Client: What kind of surface is the binder to cover? The target is restriction endonuclease subunit S from Cyanophyceae, possibly just one domain: MQIKVEIPDELAFRLSPLQDQLPQILELGLREWNAIGQSGFSGLAEVLEFLANLPSSEEILALKPSETLQQQITSLLEKNRTVGLTTEEERLWQQYEYIEHLVRMAKAKALLKLKALS

The starting minibinder has 72 residues: MSEEERERELEERMREGVRFFVEKLGMDDPEEFERNPAAKVEILFAWRAPEYSEEEMREAFRRAWEEYFERR

Structure prediction before any mutation:
């Protein structure tokens, strides 16, 4: 199957000598693209690494927790509402609140940057 | 947590959220809420708060937004 795309001339120049390897290059790129952008973050280390890559404002606003992390948050909230959290679960919850605060500040800065450009 | 405490917490979080948008982000237009309220609610909650429905959150945000600008 063939896929046709328009790409910048500089990128086309760099890819021209690698045409036989293009399927493998695209597979590596898809693997990297899917690791964080699709699955979401699962902890503080992933958020910090994402931010260290100097993402665009649009990428920051799209940042979301992974489905696994969302399920853990929902579980802790339900347990807290019924029987309460253990000491270890309270420490975990505090870490999640810190991550939420960090992500909110990053998104707020991204929103300000986009609003200044419009 | 009682139902009354739950609702009071949501209202307080949304008042803080509106002050954040107006005072830190400079969104001092009373009609700015209409532009994209869903995105603003999403920013205030980096993860969903499953104890509140999406409609509940948006309505609380609208009330807090209107309250802020009526007192200015």
């Amino acid at each position: 199957m063939q896929i046709k795309v328009e790409i910048p001339d500089e990128l086309a120049f760099r890819l021209s000598p690698l045409q036989d390897q293009l399927p493998q290059i695209l597979e590596l790129g898809l693997r990297e693209w899917n690791a964080i952008g699709q699955s979401g973050f699962s902890g503080l280390a992933e958020v910090l690494e994402f931010l260290a890559n100097l993402p665009s404002s649009e990428e920051i606003l799209a940042l979301k927790p992974s489905e696994t992390l969302q399920q853990q948050i929902t579980s802790l909230l339900e347990k807290n509402r019924t029987v309460g959290l253990t000491t270890e679960e309270e420490r975990l919850w505090q870490q999640y609140e810190y991550i939420e605060h960090l992500v909110r500040m990053a998104k707020a800065k991204a929103l300000l940057k986009l609003k200044a450009l419009s | 947590m009682s139902e009354e405490e739950r609702e009071r917490e949501l209202e307080e979080r949304m008042r803080e959220g509106v002050r954040f948008f107006v005072e830190k982000l400079g969104m001092d237009d009373p009609e700015e809420f209409e532009r994209n309220p869903a995105a603003k609610v999403e920013i205030l909650f980096a993860w969903r708060a499953p104890e509140y429905s999406e409609e509940e959150m948006r309505e609380a945000f609208r009330r807090a937004w209107e309250e802020y600008f009526e007192r200015r």

Consultant: A mostly helical surface, mixing hydrophobic and charged side chains. The starting design has no dependable placement on it. Every structure and binding outcome here is computed, and none is measured.

Client: The first step puts lysine in place of the binder's Leu44, in helix 3, and glutamate in place of loop residue Ala46. Is that better, worse or the same for binding?

Consultant: Neither original has assignable contacts. The prediction is worse, with the placement still uncertain and neither substitution separable from the other. The start remains the incumbent, our best design so far.

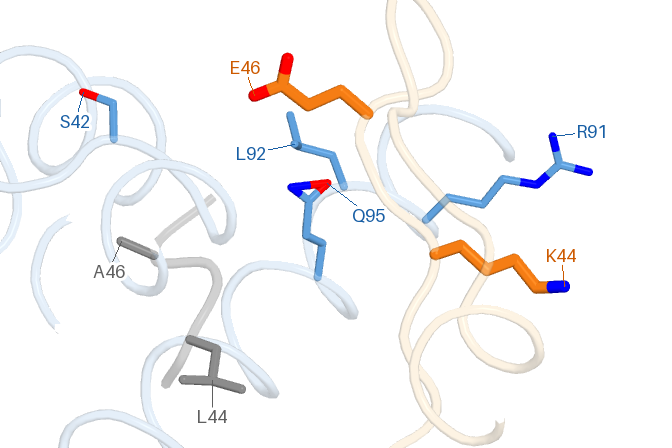
Lysine for Leu44 and glutamate for Ala46, old side chains gray and new orange, with target Ser42, Arg91, Leu92 and Gln95 in blue. Here and below, any dashes link polar atoms that lie close in one sampled model; the text counts only contacts that most of the models share.

Client: With arginine in place of Phe20, in binder helix 1, would binding suffer?

Consultant: Yes, it is predicted to. Neither version docks convincingly, though trading an aromatic ring for a charge may remove useful hydrophobic surface.

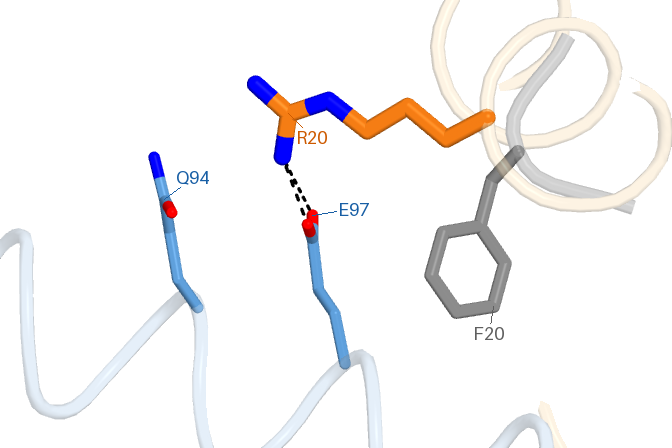
Arginine for Phe20, with target Gln94 and Glu97.

Client: Tell me whether arginine in place of Leu25, in helix 1, plus alanine in place of loop residue Glu51, leaves the binder better or worse off.

Consultant: Worse, as modelled. With no trustworthy contacts before or after, I cannot say which substitution matters.

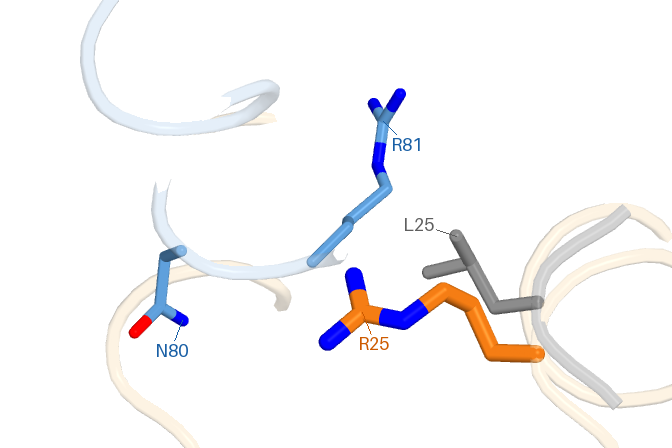
Arginine for Leu25, with target Asn80 and Arg81.

Client: Is aspartate in place of Glu32, in binder helix 2, better, worse or the same?

Consultant: Predicted to be worse. It keeps the charge on a shorter side chain, but the unsettled placement offers no explanation.

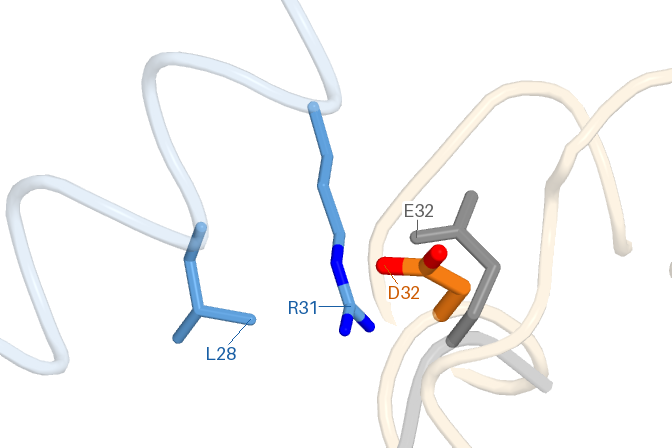
Aspartate for Glu32, with target Leu28 and Arg31.

Client: Would serine in place of Lys24, in binder helix 1, hurt binding?

Consultant: No, it is expected to hold about steady. The docking stays uncertain, and the incumbent keeps its lysine.

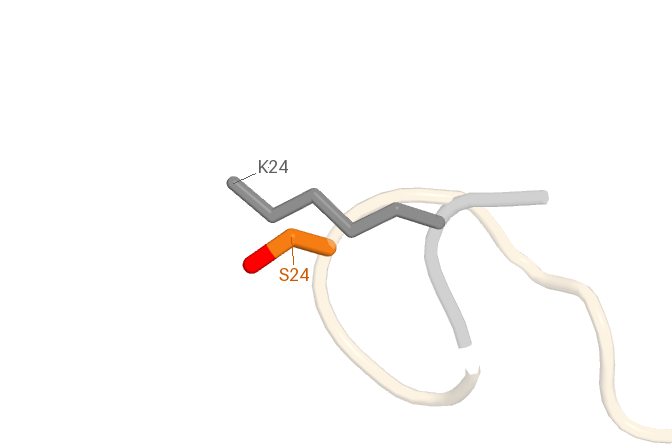
Serine for Lys24, with no target residue near enough to draw.

Client: Does tyrosine in place of Pro50, in a binder loop, leave binding better or worse?

Consultant: Worse, by prediction. Proline may usefully restrain that loop, although there are no reliable contacts to support the idea.

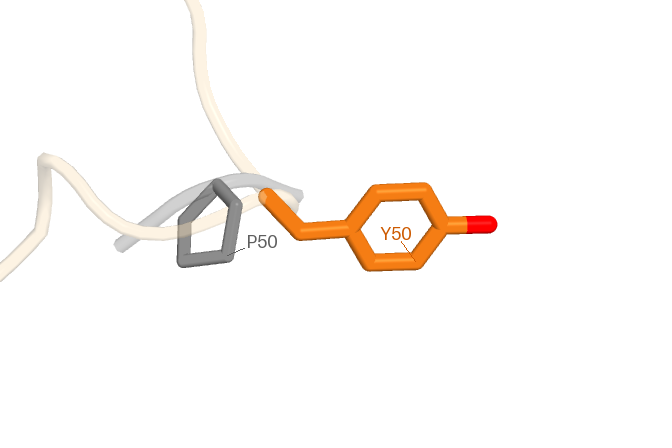
Tyrosine for Pro50, with no target residue within drawing range.

Client: Take glycine in place of Met27 and phenylalanine in place of Ala46, both in binder loops. Better, worse or the same?

Consultant: The computed result is worse. One position loses its side chain while the other gains a ring, and without a credible complex neither can be singled out.

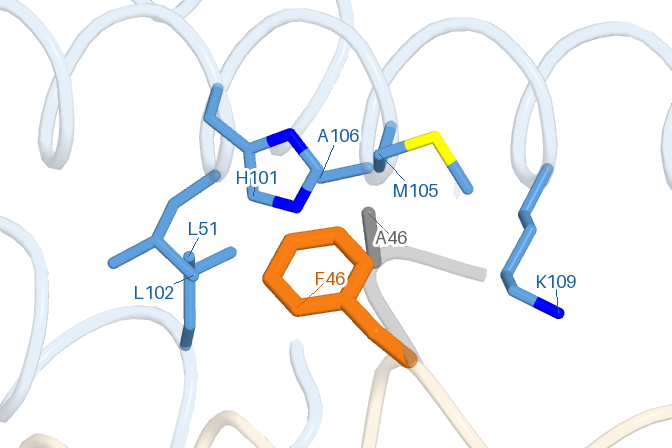
Phenylalanine for Ala46, with target Leu51, His101, Leu102, Met105, Ala106 and Lys109.

Client: If binder helix 3 had lysine in place of Ile43, would binding suffer?

Consultant: Yes, in the prediction. The placement is still unresolved, so I can only suspect that the position needs a hydrophobic residue.

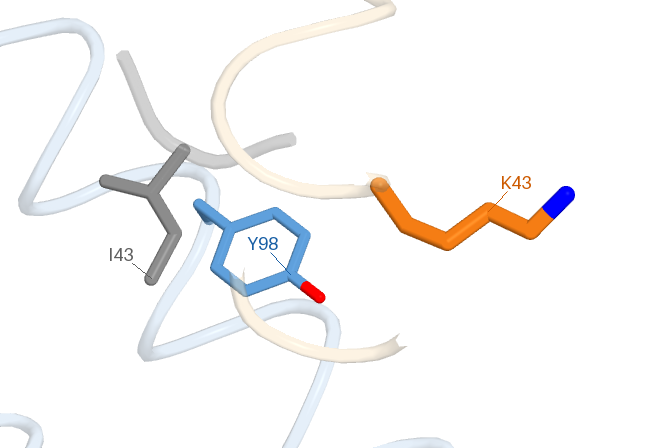
Lysine for Ile43, with target Tyr98.

Client: Tell me whether methionine in place of the binder's loop residue Phe45 helps or harms.

Consultant: It harms predicted binding. A flexible chain replaces a rigid ring, but neither design settles clearly enough to show why that matters.

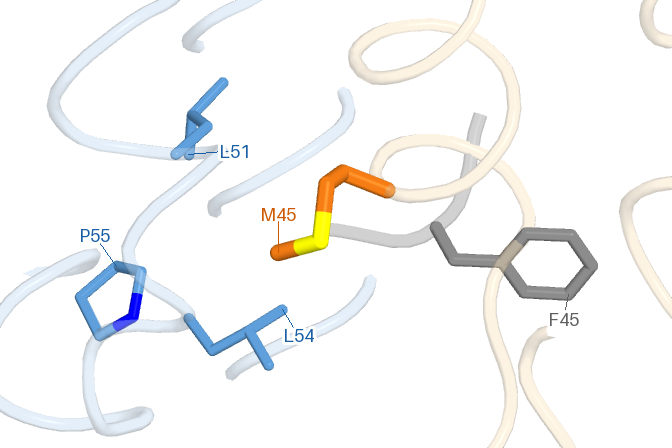
Methionine for Phe45, with target Leu51, Leu54 and Pro55.

Client: Is valine in place of Leu25, in binder helix 1, better than the incumbent, worse or the same?

Consultant: The leucine has no dependable contacts. Valine is predicted to be better, and is carried forward. The binder now takes a definite position, with Val25 against target Ala108 and Leu112. The shorter hydrophobic side chain probably lets the helices fit together.

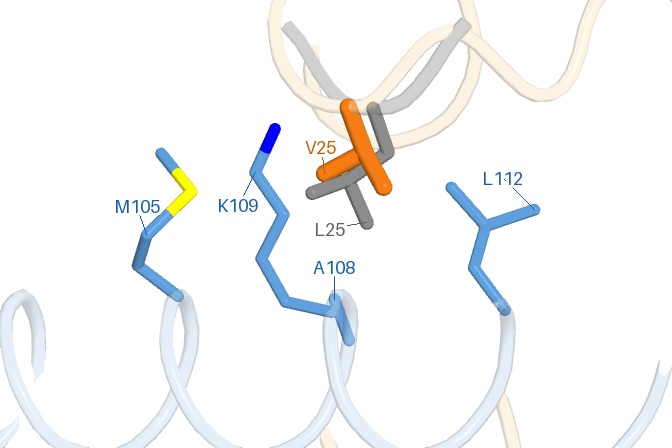
Valine for Leu25, with target Met105, Ala108, Lys109 and Leu112.

Client: Would binding suffer with isoleucine in place of Leu44, in binder helix 3?

Consultant: Leu44 only grazes target Arg104. No, modelled binding improves, and Ile44 joins the incumbent. Its own contact is just as marginal, but Arg104 gains a salt bridge to binder Glu16 and contact with binder Ala46. The benefit may be indirect, with branching nearer the backbone adjusting the neighbors.

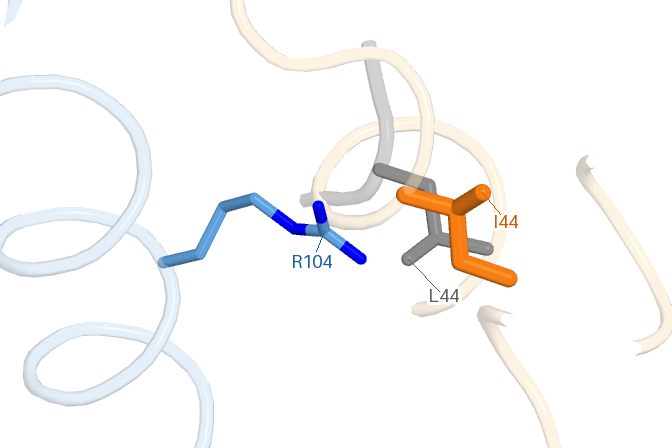
Isoleucine for Leu44, with target Arg104.

Client: Does tyrosine in place of Arg13, in binder helix 1, leave binding better or worse?

Consultant: Arg13 forms a salt bridge with target Glu100, close to the like charge of target Arg104. The prediction is far worse. Tyrosine hydrogen-bonds to both and leans on Arg104, but the bridge from binder Glu16 to Arg104 also disappears, amid other shifts. The charge pairs seem worth more than relief from the repulsion.

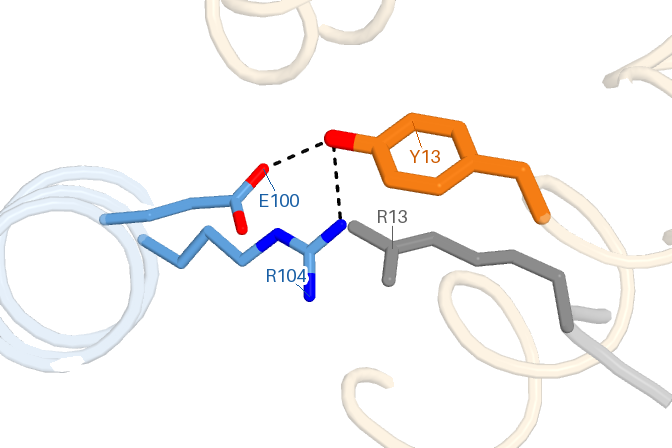
Tyrosine for Arg13, with target Glu100 and Arg104.

Client: How does glutamine in place of Lys40, in binder helix 3, compare: better, worse or the same?

Consultant: Lys40 rests against target Leu111. Predicted binding is far worse. Glutamine scarcely reaches that leucine, and binder Ala46 and Arg48 lose packing, although contacts form elsewhere. Lysine's long hydrocarbon stem may help seat this region.

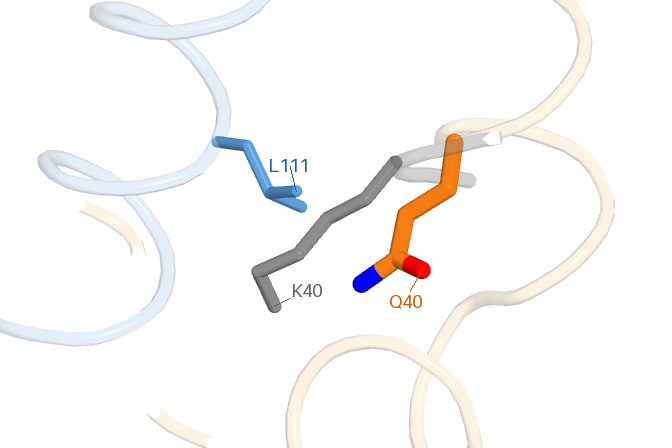
Glutamine for Lys40, with target Leu111.

Client: With phenylalanine in place of the binder's loop residue Trp47, would binding suffer?

Consultant: Trp47 nestles among target Phe41, Pro65, Ile73, Glu100 and Val103, with a backbone hydrogen bond to Gln70. Yes, binding is expected to suffer greatly. The binder no longer docks reliably, suggesting that the smaller ring cannot fill this anchoring site.

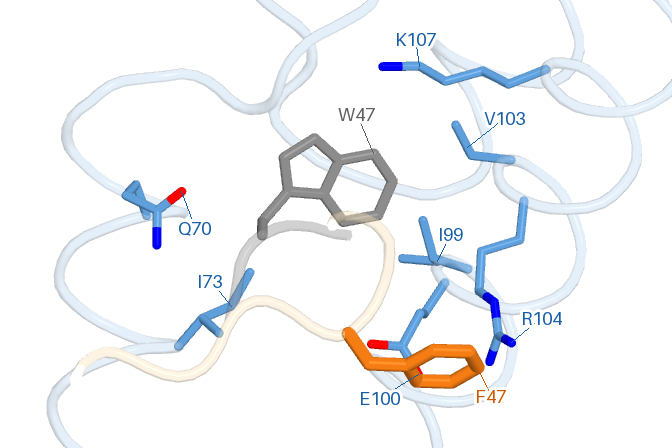
Phenylalanine for Trp47, with target Gln70, Ile73, Ile99, Glu100, Val103, Arg104 and Lys107.

Client: Tell me whether phenylalanine in place of Val25, in binder helix 1, makes things better or worse.

Consultant: In the incumbent, Val25 sits against target Ala108. The computed outcome is far worse. The ring reaches target Met105, Ala108 and Leu112, but binder Phe21 loses Ala108, Glu16 loses its bridge to Arg104, and Arg35 loses Lys115. Since leucine also trails valine, bulk here probably props the helices apart.

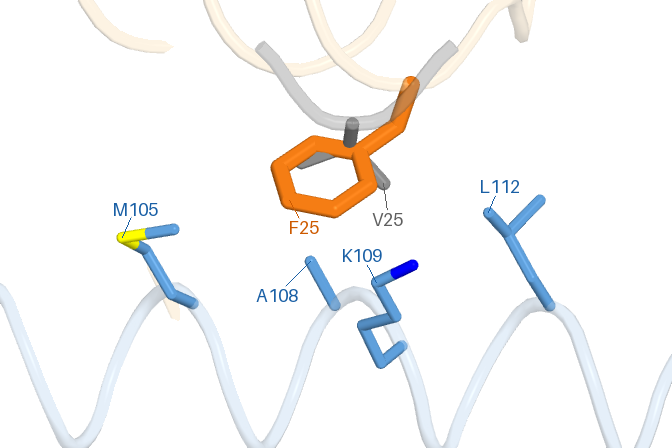
Phenylalanine for Val25, with target Met105, Ala108, Lys109 and Leu112.

Client: Consider glutamine in place of Phe20, in binder helix 1, with serine in place of Arg35, in helix 2. Better, worse or the same?

Consultant: Phe20 covers target Arg104, Met105 and Ala108, while Arg35 lies against target Lys115. The prediction is far worse, and the defined placement is lost. Removing the aromatic cover is a plausible cause, but this step does not isolate it.

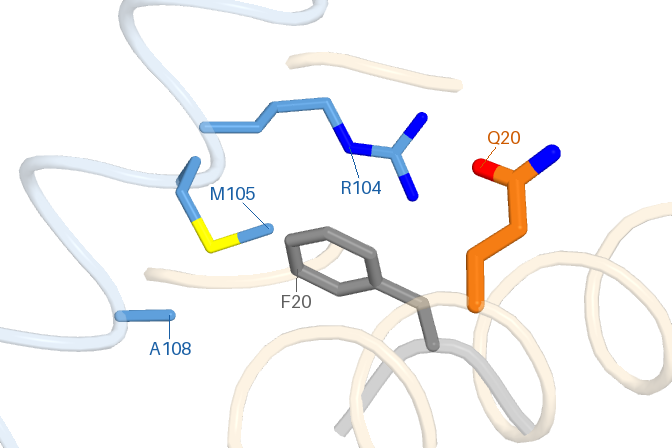
Glutamine for Phe20, with target Arg104, Met105 and Ala108.

Client: Would binding suffer with phenylalanine in place of Met27 and isoleucine in place of Ala46, in the binder's loops?

Consultant: Met27 touches target Leu111 and Leu112, and Ala46 touches target Glu100 and Arg104. No, predicted binding improves, and both substitutions are kept. Each retains those partners, with Phe27 adding target Lys115 and Ile46 adding Val103 and Lys107. Binder Ile44 gains a backbone hydrogen bond to Arg104, while the losses include the Glu16 bridge and Trp47's backbone bond to Gln70. Fuller hydrophobic packing probably outweighs them, though neither substitution can take the credit alone.

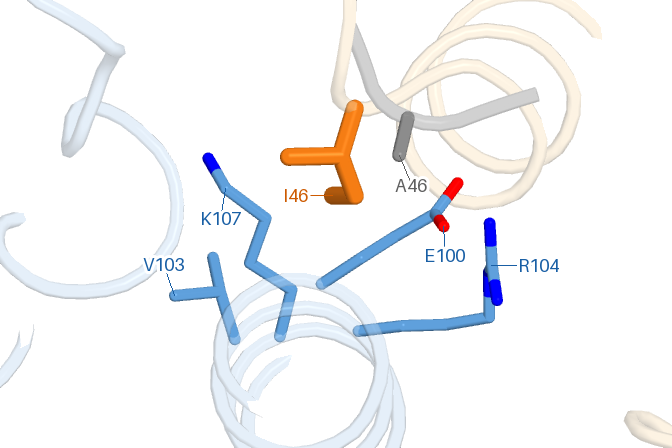
Isoleucine for Ala46, with target Glu100, Val103, Arg104 and Lys107.

Client: Which design is best overall?

Consultant: The one carrying Val25, Phe27, Ile44 and Ile46. It has a confidently modelled interface and is predicted to bind far better than the start: MSEEERERELEERMREGVRFFVEKVGFDDPEEFERNPAAKVEIIFIWRAPEYSEEEMREAFRRAWEEYFERR

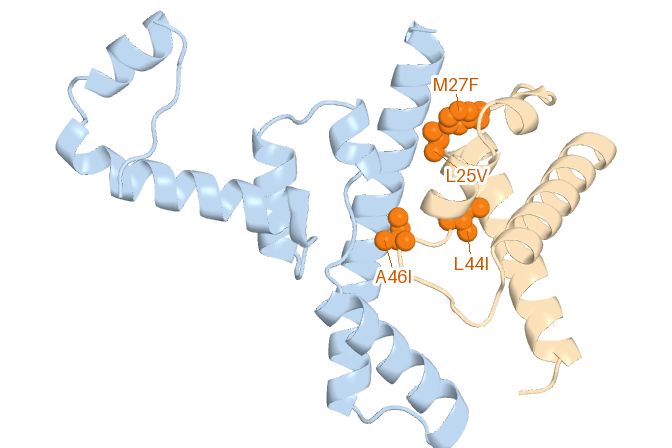
The whole final complex, target pale blue and binder pale orange, with side chains that differ from the start as orange spheres.

Client: So what does this target want from a binder?

Consultant: The predictions favor hydrophobic cover along the target helix from Glu100 to Lys115, including the stems of its charged residues. Binder Phe20, Phe21, Val25 and Ile43 surround target Ala108, with position 25 best kept compact. Binder Phe27 and Ile46, favored as a pair, extend that cover, and isoleucine suits position 44. Binder Trp47 supplies a large ring for the site around target Phe41, Pro65, Leu69, Ile73 and Tyr96.

Complementary charges border this patch: binder Arg13 pairs with target Glu100, Glu32 with Lys115, Arg48 with Glu67, and both Glu9 and Glu51 with Arg81. The predictions argue most strongly against shrinking binder Trp47, putting a ring at position 25, or trading Arg13 for tyrosine or Lys40 for glutamine. More tentatively, they disfavor charge at binder positions 20 and 43. Extra contacts at one residue are a poor guide unless the rest of the interface stays well seated.